Nanobody design against a bacterial biotin carboxyl carrier protein

The target is the biotin carboxyl carrier protein of bacterial acetyl-CoA carboxylase, the subunit that shuttles biotin between the enzyme's active sites.

Target sequence: MVGTYYGSASPNSDPFVVEGQEVKVGDTLCIIEAMKMMNQIESDKSGRISKILVENGNPVEFDQILFIIE

Starting nanobody: QVQLQESGGGLVQAGGSLRLSCAASGGTSSIFAMGWFRQAPGKEREFVAASVWSSGRTYYADSVRGRFTISRDNAKNTVYLEMNSLKPEDTAVYYCAAFGRGSGRSGLVVSVDFWGQGTQVTVSS

Predicted structure:
């Protein structure tokens, strides 16, 4: 996937998640804008966000890890 | 069922180097990435480094960037961690981890599906 990572719903919104936060299946982690569409990325696991490997506004590529959940 | 076997831990003086290895066996076709975490006494386990299996793309924690190098040998189902310029604060049990894509299909969100048993690294001053 190629697109732009956004960590919050808008520039003035809190991030969807931060490192150390517990998440559940279905929680929104970020938005990827691709081909003028805003795609919500949801967790498919419950656990703690161990690492966020991307910064807001940065491009993302195919097979790029964004979130590690443990 | 994936099994992970770590090796290469030990005692080393500050400024020294070590190379950790982790060999995967079993149903390894499910592995998206492999990497390393570490846990010092009394602290939470923390991410160290990871490498995406197919692309070789690497990720590092800020605390080790520039000192540690992760690499992989796909033919041997093995990941390596070369640790240079070691400091006493690098002392920890180092765990190999295998990451799956999860059911999300994208590879963007990964979880640790399998853990190794850990290998002790001790850096003396």
């Amino acid at each position: 996937m190629v697109g732009t990572y956004y960590g919050s719903a808008s520039p003035n919104s809190d991030p969807f998640v931060v490192e150390g936060q517990e998440v559940k299946v279905g929680d929104t982690l970020c938005i990827i804008e691709a081909m003028k569409m805003m795609n919500q990325i949801e967790s498919d696991k419950s656990g703690r966000i161990s690492k966020i490997l991307v910064e807001n506004g940065n491009p993302v590529e195919f097979d790029q890890i964004l979130f590690i959940i443990e | 069922q994936v099994q992970l076997q770590e090796s290469g831990g030990g005692l080393v003086q500050a400024g020294g180097s070590l190379r950790l290895s982790c060999a995967a066996s079993g149903g390894t076709s499910s592995i998206f990435a492999m990497g390393w975490f570490r846990q010092a006494p009394g602290k939470e386990r923390e991410f160290v480094a990871a490498s995406v299996w197919s692309s070789g793309r690497t990720y590092y924690a800020d605390s080790v960037r520039g000192r540690f190098t992760i690499s992989r040998d796909n033919a041997k189902n093995t990941v390596y961690l070369e640790m240079n310029s070691l400091k006493p604060e690098d002392t920890a049990v180092y765990y190999c981890a295998a990451f799956g894509r999860g059911s999300g299909r994208s590879g963007l969100v990964v979880s640790v599906d399998f853990w190794g048993q850990g290998t002790q690294v001790t850096v003396s001053s």

The site centres on target residues Ile65 to Ile69, a hydrophobic stretch running from a loop into a strand. Leu29 and Leu53 lie alongside, and Asp44, Lys45, Arg48 and Asp63 form a charged rim. The nanobody lays CDR3 along this strand, while CDR1, CDR2 and part of the framework cover the neighbouring surface.

Both chains are numbered sequentially, without an antibody numbering scheme, and every change is in the nanobody. All structures here are computed, and the effects on binding are predictions that no experiment has checked.

1. Ser103Ala + Gly104Ala leaves predicted affinity essentially unchanged. In CDR3, residue 103 gives up its side-chain hydrogen bond to target Asp44 but keeps the one from its backbone. Ala104 adds a backbone bond to the same aspartate, which may compensate. The starting nanobody remains the best design so far.

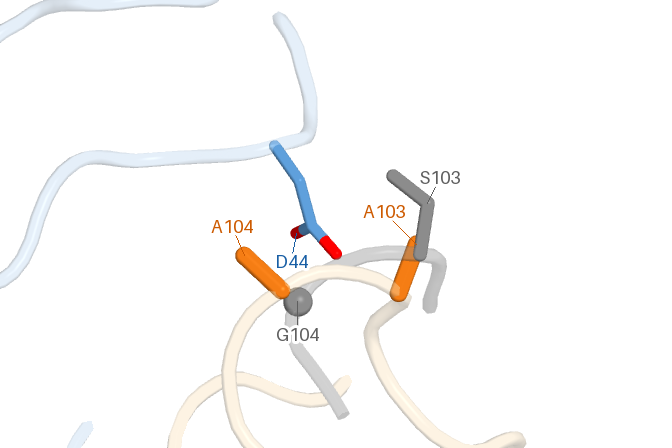
Ser103Ala + Gly104Ala beside target Asp44, with old side chains in gray, new ones in orange and target residues in blue. Here and below, any dashes link polar atoms that lie close in one sampled model; some don't hold up in repeat predictions, and the text doesn't count them.

2. Phe99Tyr + Arg101Ser + Ser103Thr is predicted to weaken binding. Tyr99 still meets target Ile68, and Thr103 preserves the bonds to target Asp44. The visible cost is at target Asp63, which loses its salt bridge with Arg101 and its contact with nanobody Phe32, though these three CDR3 changes cannot be judged separately.

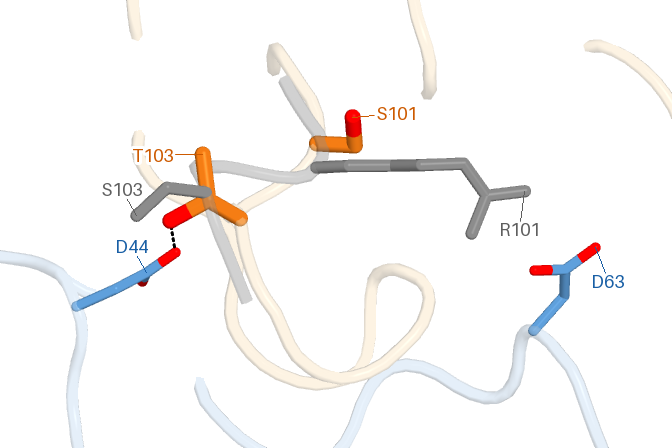
Ser103Thr and Arg101Ser with target Asp44 and Asp63.

3. With Tyr59Leu + Arg101Lys, predicted affinity falls. Tyr59 in CDR2 had covered target Leu53 and Ile65 and hydrogen-bonded to the Ile65 backbone, which a leucine side chain cannot do. The mutant has no reliably modelled position on the target, so its contacts cannot be compared.

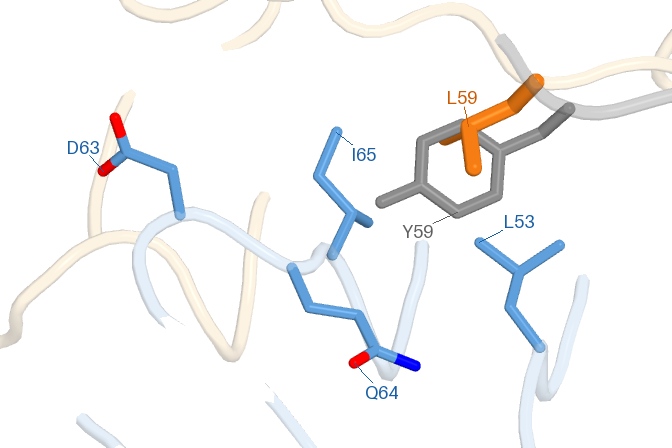
Tyr59Leu near target Leu53, Asp63, Gln64 and Ile65.

4. Tyr59Trp + Ser103Lys gives a predicted loss. The indole covers target Leu53, Gln64 and Ile65 but lacks the tyrosine's hydrogen bond. Lys103 loses the serine's side-chain bond to target Asp44 and forms no salt bridge in return, so opposite charge alone does not secure a pairing.

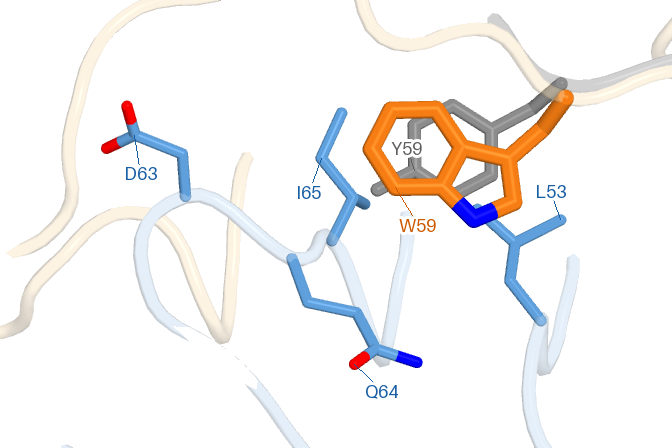
Tyr59Trp with target Leu53, Asp63, Gln64 and Ile65.

5. Phe32Tyr + Ser103Gly + Ser106Gly + Val112Lys lowers predicted affinity. In CDR1, Tyr32 bonds to the backbone of target Asp63 but leaves Ile65, while Gly103 hardly reaches target Asp44. Lys112 keeps its backbone pairing, yet nanobody Leu108 loses its bond to target Phe67, and framework Glu44 its salt bridge to target Arg48. The added glycines may loosen CDR3.

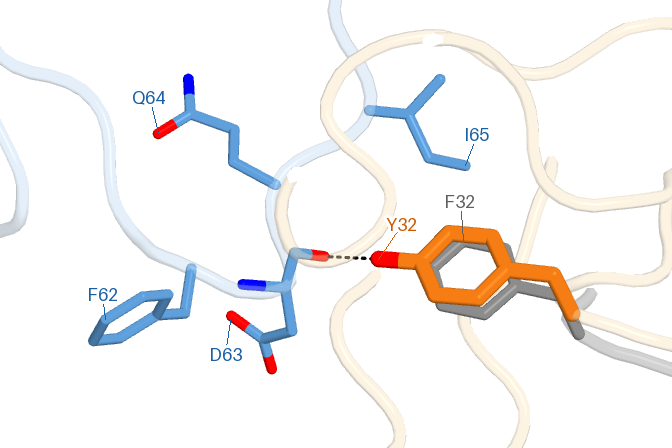
Phe32Tyr beside target Phe62, Asp63, Gln64 and Ile65.

6. For Val52His + Tyr59Asn + Gly107Thr + Leu108Phe, predicted affinity holds about level. His52 and Thr107 gain hydrogen bonds to target Asp63, and Phe108 extends beyond target Leu66 to Ile41 and Val60. Against that, Asn59 retains only target Leu53, and nanobody Val112 loses its backbone bond to target Ile69. The effects seem to cancel.

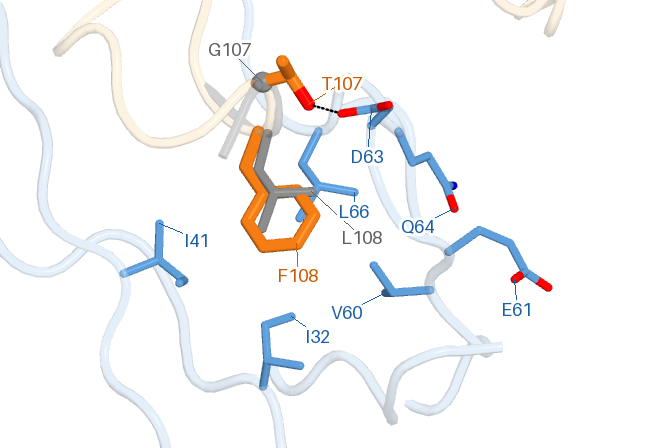
Leu108Phe and Gly107Thr among target Ile41, Val60, Asp63 and Leu66.

7. Val52Ile + Phe99Leu + Gly102Thr is predicted to strengthen binding. Ile52 offers target Ile65 a slightly larger hydrophobic partner, whereas Leu99 only grazes target Ile68. Thr102 hydrogen-bonds to target Asp44 and rests against Lys45, where glycine did little, and nanobody Ser111 also bonds to that lysine. A better grip on the rim plausibly contributes. This becomes the best design so far.

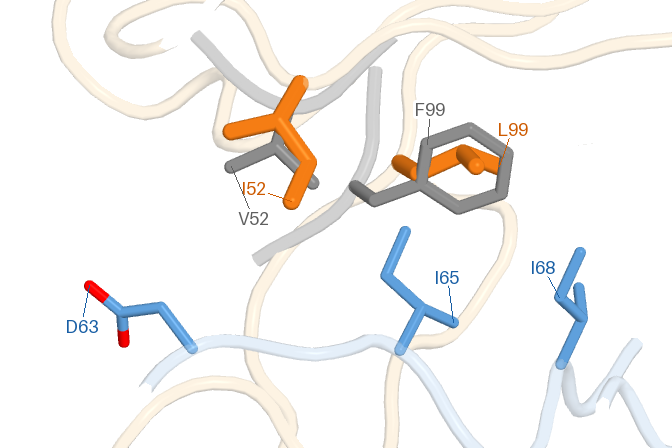
Val52Ile and Phe99Leu with target Asp63, Ile65 and Ile68.

8. Predicted affinity falls sharply with Thr102Ile + Ser106His + Val109Tyr + Ser111Val. Ile102 and Val111 lack the hydroxyls that bonded to target Asp44 and Lys45, and nanobody Ser103 loses its backbone bond to Asp44. Tyr109 keeps the valine's partners, target Leu29, Phe67 and Ile69, but extends to Ser43 and Asp44, perhaps crowding the rim.

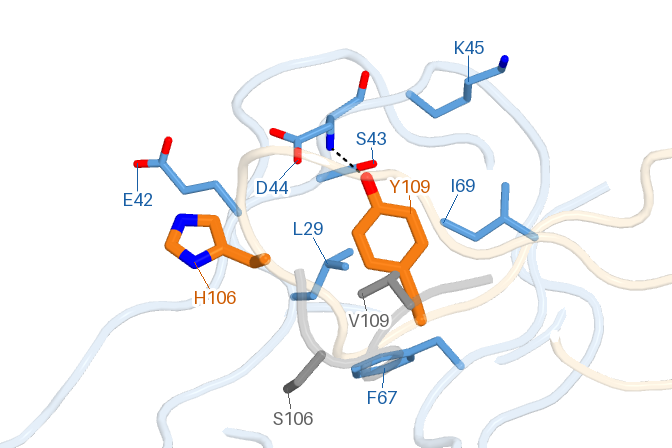
Val109Tyr and Ser106His with target Leu29, Asp44, Phe67 and Ile69.

9. Gly100Leu + Arg105Ser makes little predicted difference. Residue 100 has no stable target contact in either form, and residue 105 merely trades a faint touch on target Ile41 for one on Asp44. Both CDR3 positions appear peripheral, and neither change is kept from this mutant.

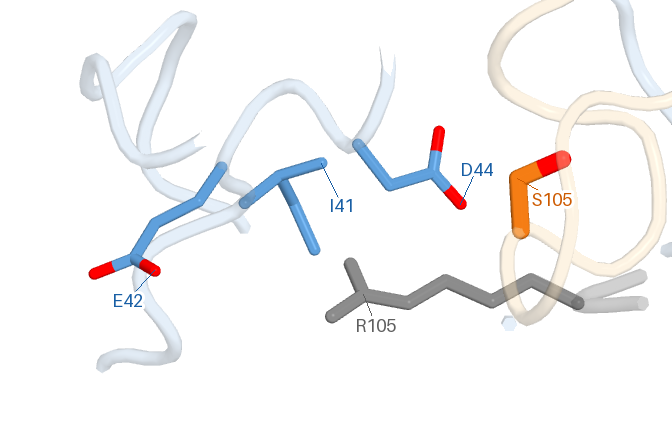
Arg105Ser near target Ile41, Glu42 and Asp44.

10. Ser103Arg + Arg105Ile + Gly107Asp + Ser111Asp brings a large predicted loss. Asp111 does form a salt bridge with target Lys45, but Asp107 puts negative charge beside target Asp63, and that residue's salt bridge with nanobody Arg101 disappears. Repulsion is a likely contributor.

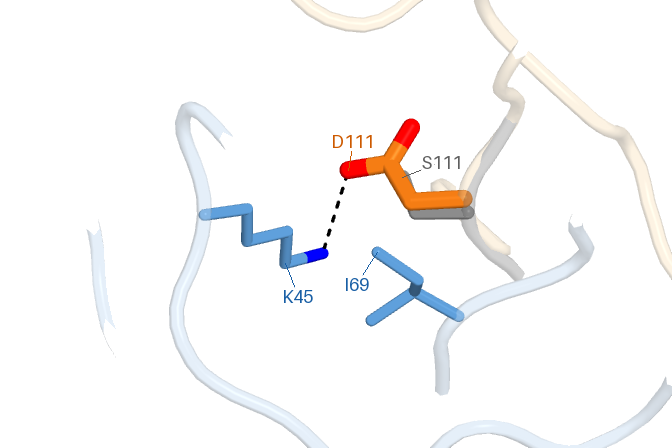
Ser111Asp beside target Lys45 and Ile69.

11. With Trp53Leu + Ser55Thr + Gly100Leu + Arg101Pro, predicted affinity rises. The contacts explain little: none of the new side chains engages the target firmly, and Pro101 gives up the salt bridge to target Asp63, which is evidently dispensable here. Nanobody Arg57 gains a hydrogen bond to target Gln64, and proline may help by stiffening CDR3. All four changes join the best design so far.

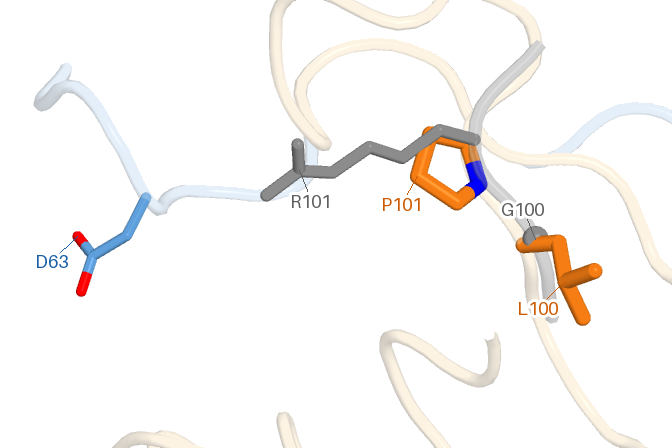
Arg101Pro and Gly100Leu near target Asp63.

12. Ile52Thr + Thr102Gly + Asp113Tyr is predicted to weaken binding greatly. Thr52 sets a polar group against target Ile65, Gly102 loses the hold on target Asp44 and Lys45, and Tyr113 replaces a salt bridge to that lysine with simple contact. Framework Phe37 also leaves target Ile68, so both the hydrophobic centre and the rim appear to suffer.

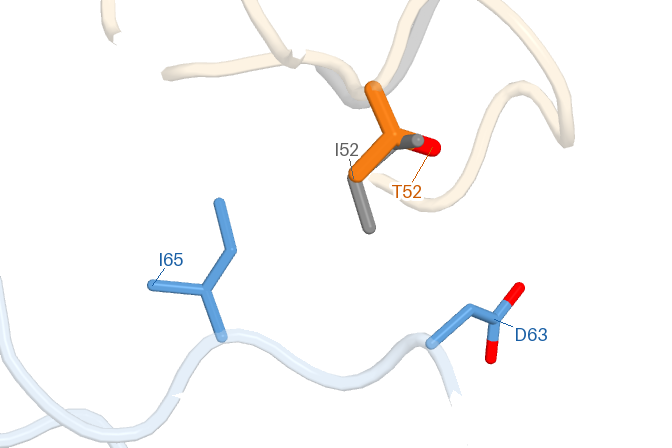
Ile52Thr with target Asp63 and Ile65.

13. Ala33Pro + Ser103Met + Val109Pro causes a steep fall in predicted affinity. No dependable arrangement of the complex emerges. Val109 had nestled against target Leu29, Phe67 and Ile69, between nanobody residues that pair with the target backbone. Proline could distort that segment, although the CDR1 proline and the methionine may also matter.

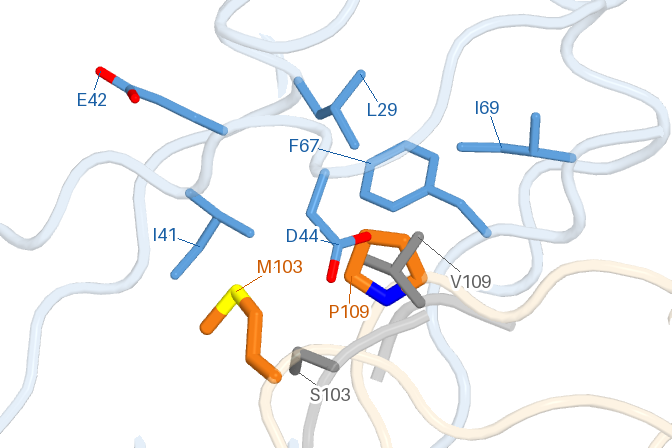
Val109Pro and Ser103Met with target Leu29, Asp44, Phe67 and Ile69.

14. Leu108Phe + Ser111Ala yields a predicted gain. Phe108 keeps the backbone bonds to target Leu66 and Phe67 and lies against Leu66, while Ala111 touches target Lys45 without the serine's hydrogen bond. Nanobody Arg57 and Thr102 lose polar contacts too, so the contacts do not account for the result; the larger ring may bury more hydrophobic surface. This is now the best design so far.

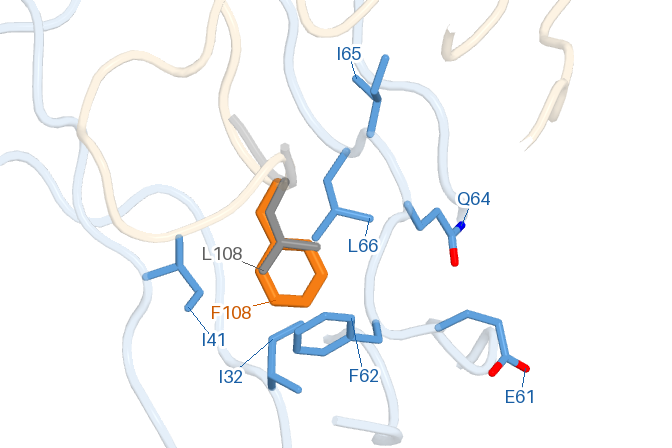
Leu108Phe among target Ile32, Ile41, Phe62 and Leu66.

15. Arg57Lys + Gly107Asp is predicted to weaken binding. In CDR2, the shorter Lys57 scarcely reaches target Gln64, which the arginine leaned against. Asp107 again sits close to target Asp63, as in mutant 10, reinforcing the suspicion that like charges repel here.

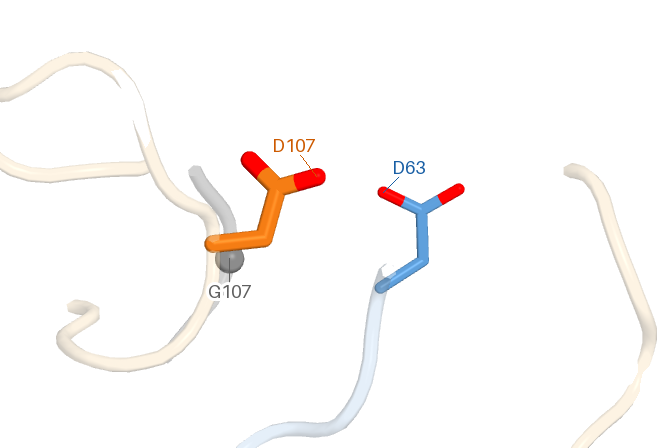
Gly107Asp next to target Asp63.

16. Tyr59Phe + Leu99Phe + Gly107Ser + Val110Lys lowers predicted affinity substantially. Lys110 keeps the backbone bonds to target Phe67 and Ile69, but loses the valine's contact with Ile68 and brings charge into a hydrophobic patch, probably at a high cost. Phe59 loses the hydrogen bond to target Ile65, and framework Phe47 slips off target Leu53.

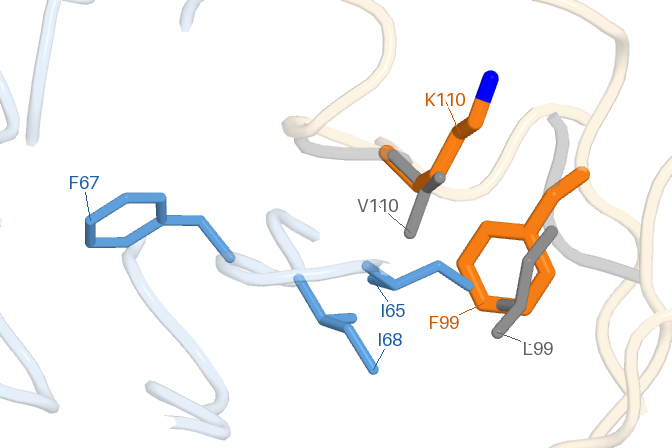
Val110Lys and Leu99Phe against target Ile65, Phe67 and Ile68.

17. Phe32Ile + Ile52Thr + Tyr59Arg + Val110Phe produces a large predicted loss. All four original side chains met target Ile65, so this mutant rebuilds much of that residue's surroundings at once. The complex cannot be modelled with confidence, and no single change can be blamed.

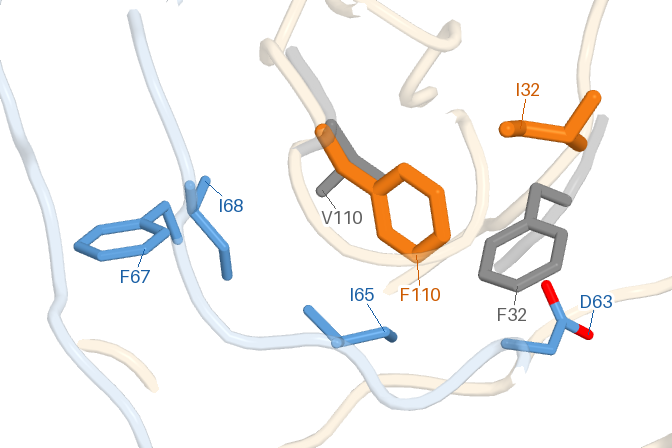
Val110Phe and Phe32Ile with target Asp63, Ile65, Phe67 and Ile68.

18. With Ile52Tyr + Tyr59Leu + Thr102Trp + Phe108Ile, predicted affinity drops steeply. Tyr52 takes over the hydrogen bond to the backbone of target Ile65, as Leu59 retreats to target Leu53 alone. Ile108 keeps the backbone pairing. Trp102 spreads across target Ser43, Asp44, Lys45 and Ile69 while nanobody Ala111 leaves Lys45, suggesting that extra bulk can displace neighbours.

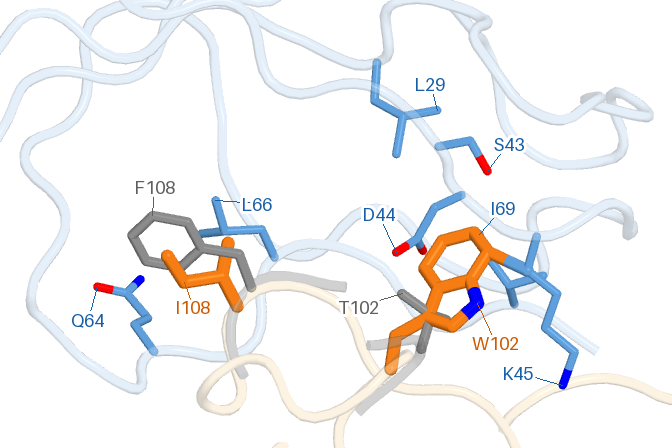
Phe108Ile and Thr102Trp with target Asp44, Lys45, Leu66 and Ile69.

19. Arg57His + Tyr59Asp + Thr102Ser leaves predicted binding much as it was. CDR2 gives ground: His57 has no lasting contact, and Asp59 retains only target Leu53. CDR3 may compensate, since Ser102 and Gly104 make backbone bonds to target Asp44 and Phe108 reaches target Ile41. The changes are not kept.

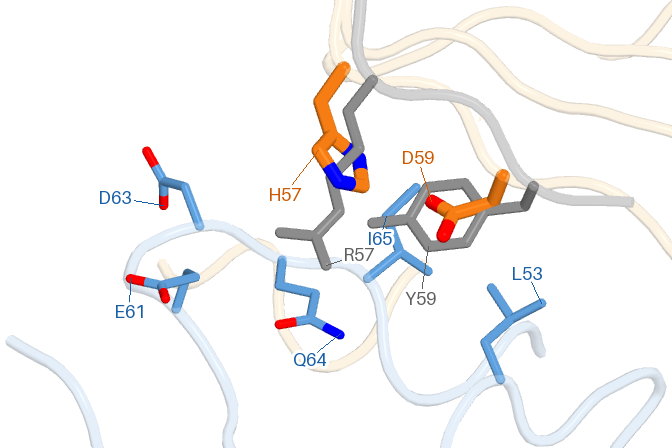
Tyr59Asp and Arg57His with target Leu53, Glu61, Gln64 and Ile65.

The best design overall is mutant 14, which carries Val52Ile + Trp53Leu + Ser55Thr + Phe99Leu + Gly100Leu + Arg101Pro + Gly102Thr + Leu108Phe + Ser111Ala. Its interface is confidently modelled, and it shows a large predicted gain over the starting nanobody.

Final nanobody: QVQLQESGGGLVQAGGSLRLSCAASGGTSSIFAMGWFRQAPGKEREFVAASILSTGRTYYADSVRGRFTISRDNAKNTVYLEMNSLKPEDTAVYYCAALLPTSGRSGFVVAVDFWGQGTQVTVSS

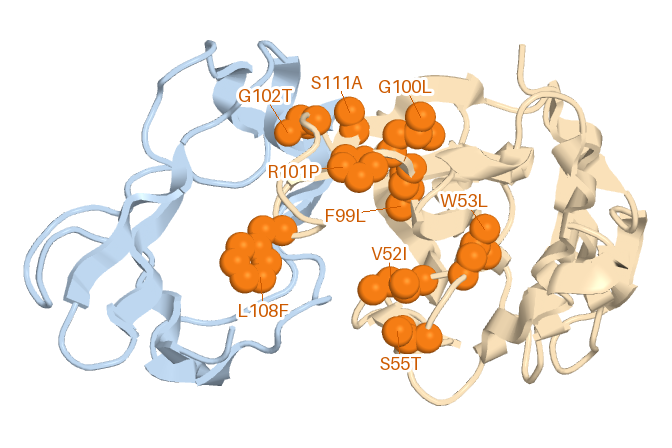
The final complex, with the target in pale blue, the nanobody in pale orange and side chains that differ from the start as orange spheres.

The predictions favor a binder that pairs its backbone with target Leu66, Phe67 and Ile69, here through nanobody residues 108, 110 and 112. They favor phenylalanine at 108 and compact hydrophobic valines at 109 and 110. Target Ile65 suits a nonpolar surround of nanobody Phe32, Ile52 and Val110, while nanobody Phe37, Phe47 and Leu99 cover target Ile68. Nanobody Tyr59 adds both packing and a hydrogen bond, although asparagine and aspartate are tolerated there alongside other changes.

At the rim, the predictions favor small side chains at nanobody positions 102, 103 and 111, facing target Asp44 and Lys45. Nanobody Asp113 and Glu44 supply salt bridges to target Lys45 and Arg48, whereas one to target Asp63 is optional. The changes to avoid on the nanobody are aspartate at 107, threonine at 52, proline or tyrosine at 109, lysine or phenylalanine at 110, and bulk at 102. Since every mutant combines changes, these preferences are inferred from patterns rather than from isolated substitutions.